Q: The target is a Rho-binding antiterminator from Cyanophyceae.

Target sequence: MDDYRLVDCGFHDQLEALSTLRQTCQITYRNVVKESVAEELVEVRTQIIDVYAANKADFLKLSDGTEIRLDRLLSVDGKPICFTQA

Starting binder: NEEEEEEEKREFELRQLHRLNFLIRMAKRAIRDKSLSAKEKAELVRILIEKAVRRVKAAGSPELRKKLKKFIRMAAKALPGDPEFVRFARRVLQ

Here is the predicted structure of the unmutated complex.
Amino acid sequence: MDDYRLVDCGFHDQLEALSTLRQTCQITYRNVVKESVAEELVEVRTQIIDVYAANKADFLKLSDGTEIRLDRLLSVDGKPICFTQA
Amino acid sequence: NEEEEEEEKREFELRQLHRLNFLIRMAKRAIRDKSLSAKEKAELVRILIEKAVRRVKAAGSPELRKKLKKFIRMAAKALPGDPEFVRFARRVLQ
Repeated sequence: MDDYRLVDCGFHDQLEALSTLRQTCQITYRNVVKESVAEELVEVRTQIIDVYAANKADFLKLSDGTEIRLDRLLSVDGKPICFTQA
Repeated sequence: NEEEEEEEKREFELRQLHRLNFLIRMAKRAIRDKSLSAKEKAELVRILIEKAVRRVKAAGSPELRKKLKKFIRMAAKALPGDPEFVRFARRVLQ
């Protein structure tokens, strides 16, 4: 079971704002390469078209259709991911 | 364990409340923004209401449903000159 780690509400709200305003942003995230345990570091300049919840986890959807669980983000516009305090 | 599930549900509802409040603040900011046309304001606020509806549906809380209705009524009063928006707001309220 891959446990989801909650992202800070303020950081989530920033993603929501970028999505609503359709602002182009620089995103860095970890992508799990299929058929292996290796992770790929992805950097992309794109738009977030949705931020949504599923299975008690939060996701974002990029303009190219890529969907990312929020806890796999590394940074957005140079701002590192922030998690809630346990 | 029922206690853990109840606690998780309550925490999820509180997170959706926080997120609903943020959507409402964004909508109020858009309504006040003098750089936006009436049509741009209506489009942004419609998007924010749709996001809010999804958050309220996910949580299922009576308090969240009441807050959503207040939000939609506030928006409809603030943007009366866009008939498409007014029709949208009426559909969501019913």

A: All structures here, and all verdicts on whether a mutation strengthens, weakens or maintains binding, are computed rather than measured.

Q: What do the binder mutations L14A, M26L and R55K do together?

A: Leu14 has no lasting target contact, Met26 rests on target Ala17 and Thr20, and Arg55 bonds with target His12 and Glu16. The variant is predicted to bind better and becomes the incumbent. Ala14 stays clear of the target and Leu26 only grazes it. Lys55 keeps the Glu16 salt bridge and trades the His12 hydrogen bond for one to target Val51's backbone. Binder Ile47 and Lys51 gain packing against target Thr20 and Ser19, respectively. The second helix may sit more snugly, though no single mutation can be credited.

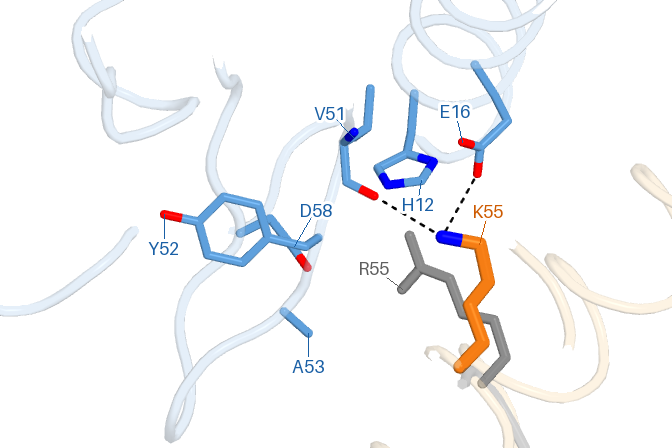
R55K is shown near target His12, Glu16 and Val51, with the old side chain gray, the new one orange and target residues blue. Here and below, any dashes link polar atoms that lie close in one sampled model; some don't hold up in repeat predictions, and the text doesn't count them.

Q: What about E8M, L26Y and K55E?

A: Glu8 pairs with target Lys56, Leu26 brushes target Ala17 and Thr20, and Lys55 pairs with target Glu16. This combination is predicted to bind far worse, and no reliable bound structure emerges. Removing both salt bridges and placing an acid near Glu16 could explain that, whatever tyrosine contributes.

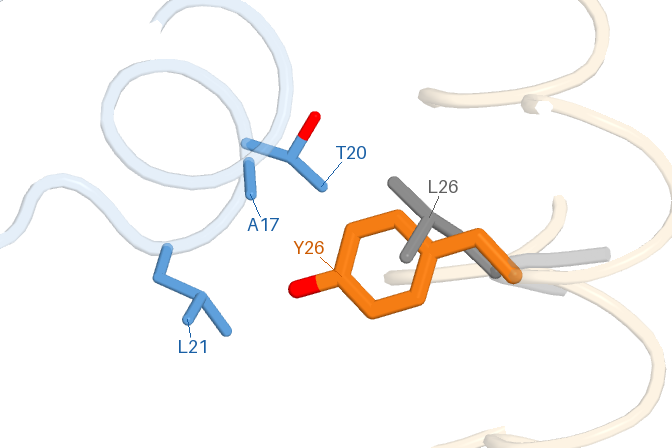
L26Y is shown beside target Ala17, Thr20 and Leu21.

Q: And L23K with K51Q?

A: Leu23 lies against target Glu16, while Lys51 bridges target Glu16 and Asp50 and hydrogen-bonds to Ser19. The pair is predicted to be severely damaging. The binder's placement becomes uncertain, but neutral glutamine cannot form those salt bridges, which may matter.

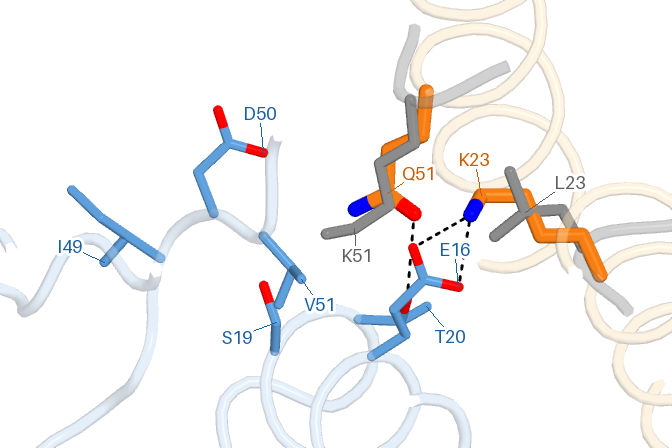
K51Q and L23K appear with target Glu16, Ser19 and Asp50.

Q: How do R15M, H18Y and R19M fare?

A: Arg15 touches target Leu6, His18 meets target Cys9 and Asp13, and Arg19 engages target His12 and Asp58. The variant is predicted to bind much worse, with no dependable geometry. Losing two positive charges probably suits this acidic surface poorly.

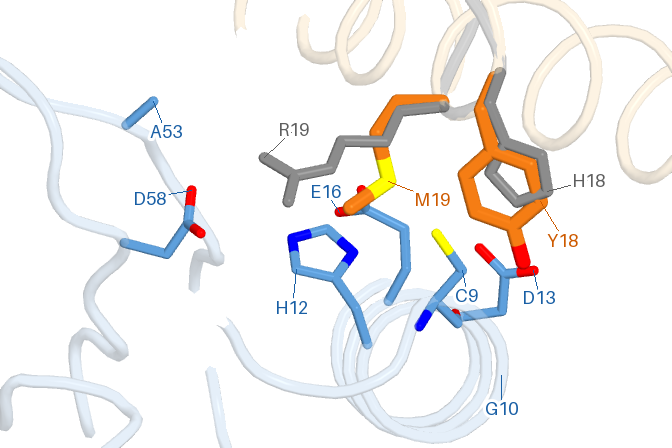
R19M and H18Y are overlaid on the incumbent's pose near target His12, Asp13 and Asp58.

Q: What if the same arginines change through R15K and R19Q?

A: Arg15 leans on target Leu6, and Arg19 supplies a salt bridge to target Asp58. Replacing them this way is predicted to be highly damaging. Lys15 takes over Asp58, Gln19 packs against and hydrogen-bonds to target His12, and binder Lys55 loses its bond to target Val51. The relocated salt bridge apparently cannot replace the original arrangement.

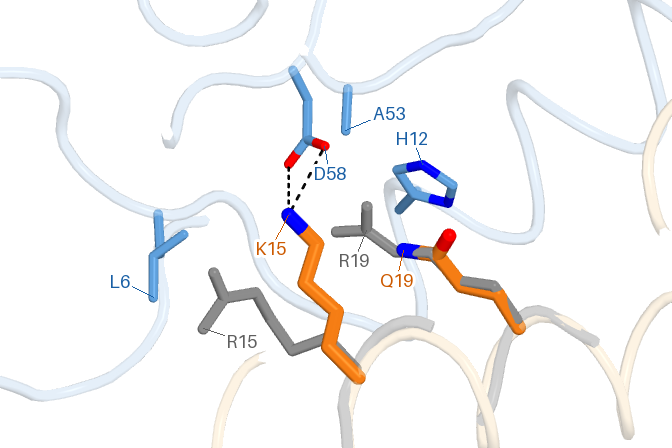
R19Q and R15K are drawn with target Leu6, His12 and Asp58.

Q: What happens with I47Y and L48R?

A: Both original side chains nestle against target Thr20. This variant is predicted to bind far worse and cannot be placed with confidence. Larger, more polar residues may fit badly around the threonine's methyl group.

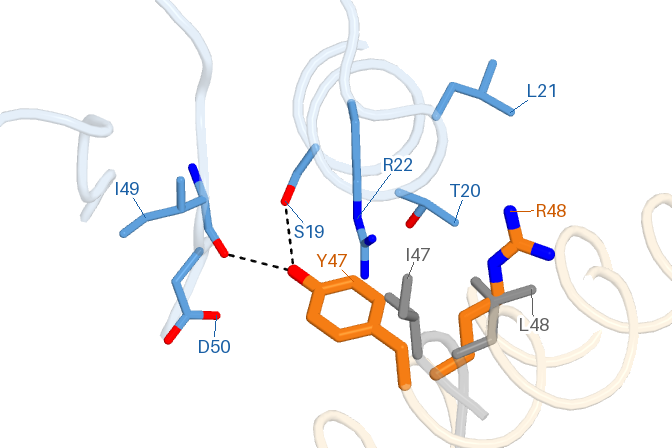
I47Y and L48R appear near target Ser19, Thr20 and Leu21.

Q: How about L44H, K51R and R54E?

A: Leu44 skims target Thr20 and Leu21, Lys51 pairs with target Glu16 and Asp50, and Arg54 also pairs with Asp50. The set is predicted to be very damaging. New contacts are unresolved, although repulsion between Glu54 and Asp50 is plausible. Whether Arg51 alone would be tolerated remains open.

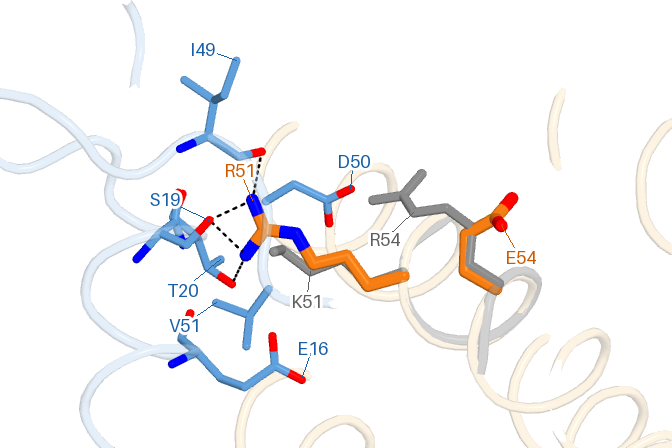
K51R and R54E are shown with target Glu16 and Asp50.

Q: What follows from F22Q and R54F?

A: Phe22 lies across target Asp13 and Glu16, and Arg54 forms a salt bridge with target Asp50. Much worse binding is predicted, without a trustworthy pose. The loss of the ring, the charge or both could be responsible.

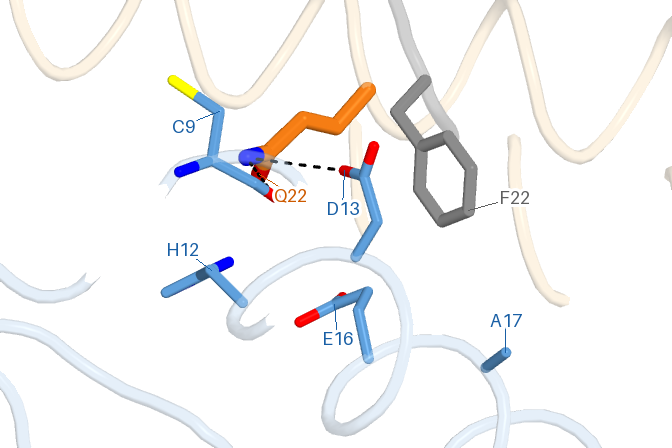
F22Q is drawn beside target Asp13, Glu16 and Ala17.

Q: And R15I with K51E?

A: Arg15 contacts target Leu6, while Lys51 links target Glu16 and Asp50. These mutations are predicted to be strongly damaging. No clear binding mode results, but a carboxylate between two acids would likely be repelled.

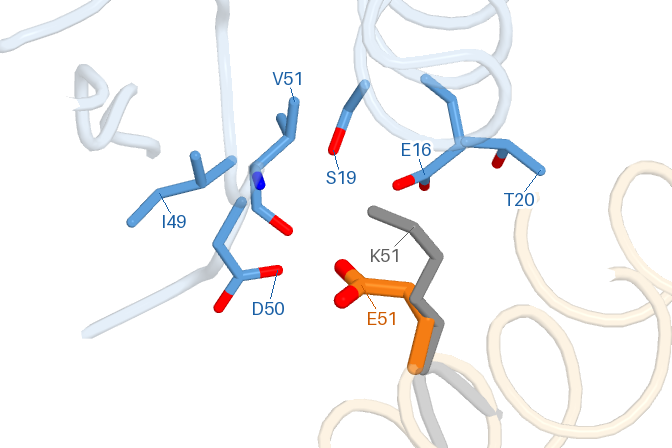
K51E is superimposed on the incumbent's pose near target Glu16, Ser19 and Asp50.

Q: What do F22I, L48I and K55R give?

A: Phe22 covers target Asp13 and Glu16, Leu48 meets target Thr20, and Lys55 bonds with target Glu16 and Val51. The variant is predicted to bind far worse, leaving its contacts uncertain. Since the starting design accommodates Arg55, suspicion falls more on the isoleucines, whose branching near the backbone may disturb helical packing.

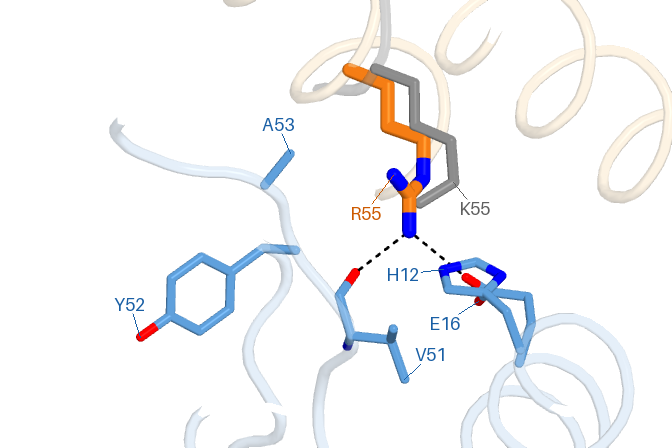
K55R appears with target His12, Glu16 and Val51.

Q: How do F22Y and L26F fare?

A: Phe22 rests on target Asp13 and Glu16, and Leu26 lightly contacts target Ala17 and Thr20. The pair is predicted to be advantageous, and this variant becomes the incumbent. Tyr22 retains the packing and adds a hydrogen bond to the Asp13 backbone. Phe26 settles against target Ala17, Thr20 and Leu21. The added bond, fuller coverage of this largely nonpolar patch, or both may account for the gain.

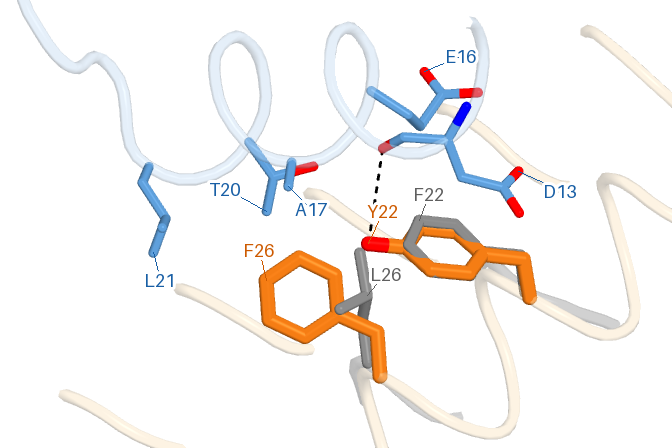
F22Y and L26F are shown with target Asp13, Ala17, Thr20 and Leu21.

Q: What about I47N and L48W?

A: Ile47 and Leu48 both press against target Thr20. Compared with the new incumbent, the variant is predicted to bind much worse and has no well-defined placement. Asparagine may give up nonpolar contact while tryptophan crowds the site.

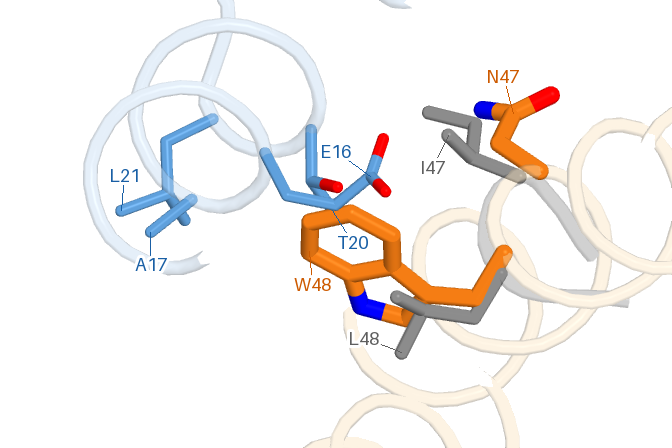
L48W and I47N are laid onto the incumbent's pose near target Ala17, Thr20 and Leu21.

Q: And R10F, Y22V and I47A?

A: Arg10 makes no persistent target contact, Tyr22 engages target Asp13 and Glu16, and Ile47 touches target Thr20. Together these mutations are predicted to be severely damaging. Val22 keeps only packing against Asp13, neither Phe10 nor Ala47 holds a contact, and binder Phe26 exchanges target Leu21 for Glu16. The smaller side chains probably leave the interface underfilled.

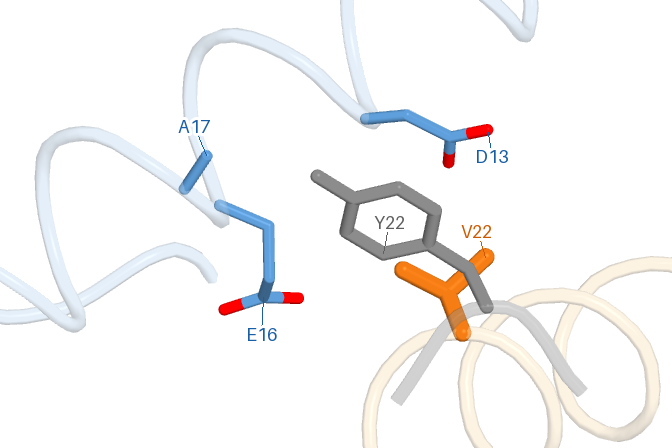
Y22V is drawn near target Asp13, Glu16 and Ala17.

Q: What happens with E8R, R15V and L48M?

A: Glu8 pairs with target Lys56, Arg15 rests on target Leu6, and Leu48 meets target Thr20. The prediction is for far worse binding. Arg8 scarcely reaches Lys56, and Val15 only brushes target Leu6 and Cys9. Met48 keeps Thr20, but binder Phe12, Ile47 and Lys51 lose packing against target Ala53, Thr20 and Ser19, respectively. Losing the salt bridge and nearby packing may loosen the wider interface.

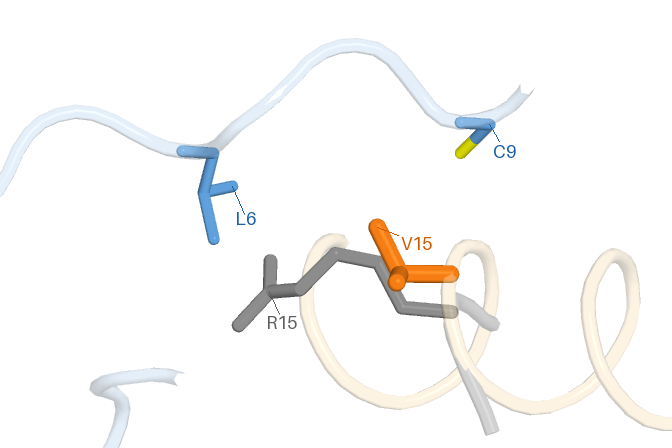
R15V appears beside target Leu6 and Cys9.

Q: How about H18P, F26E and I47A?

A: His18 touches target Cys9 and hydrogen-bonds to Asp13, Phe26 covers target Ala17, Thr20 and Leu21, and Ile47 also meets Thr20. This variant is predicted to bind much worse. None of the replacements maintains a contact, and binder Leu23 leaves target Glu16. Binder Glu8 gains packing against target Lys56 and binder Arg15 pairs with target Asp58, seemingly too little compensation. Proline may also distort the first helix.

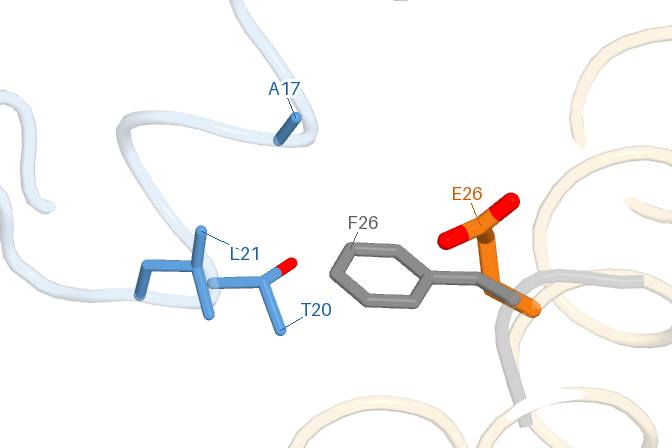
F26E is shown near target Ala17, Thr20 and Leu21.

Q: What do H18M and A27V do?

A: His18 engages target Cys9 and Asp13, whereas Ala27 has no stable target partner. The pair is predicted to be highly damaging, with no convincing bound arrangement. Methionine cannot reproduce histidine's hydrogen bond to Asp13, which may contribute, though valine could also disturb the binder's fold.

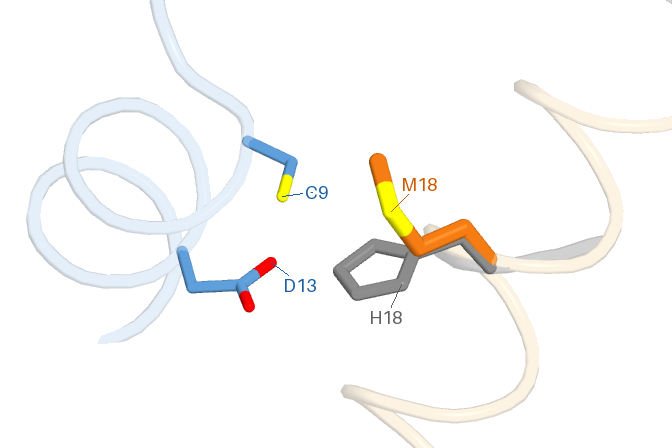
H18M is overlaid on the incumbent's pose beside target Cys9 and Asp13.

Q: Which design is best overall?

A: The incumbent carrying L14A, F22Y, M26F and R55K is predicted to bind far better than the start, and its interface is modelled with confidence.

Its sequence is: NEEEEEEEKREFEARQLHRLNYLIRFAKRAIRDKSLSAKEKAELVRILIEKAVRKVKAAGSPELRKKLKKFIRMAAKALPGDPEFVRFARRVLQ

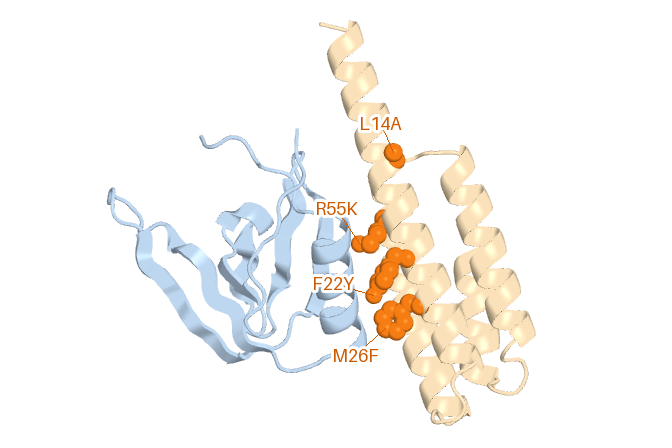
The whole final complex shows the target in pale blue and the binder in pale orange, with side chains that differ from the start as orange spheres.

Q: What does this target want from a binder?

A: The predictions favor two helices that combine positive charges with close packing. On the binder's first helix, they favor aromatic Tyr22 against target Asp13 and Glu16, and Phe26 over target Ala17, Thr20 and Leu21. Binder His18 provides a hydrogen bond to Asp13, while binder Arg15 and Leu23 pack against target Leu6 and Glu16. Binder Arg19 and Glu8 complement the charges of target Asp58 and Lys56.

On the second helix, they favor basic Lys51, Arg54 and Lys55 facing target Glu16 and Asp50, with aliphatic Ile47 and Leu48 around target Thr20.

They disfavor reversing or removing these charges, replacing His18, losing the ring at binder position 22, putting an acid at 26, or placing bulky or polar groups at 47 and 48. Because every variant combines mutations, each of these preferences remains an inference.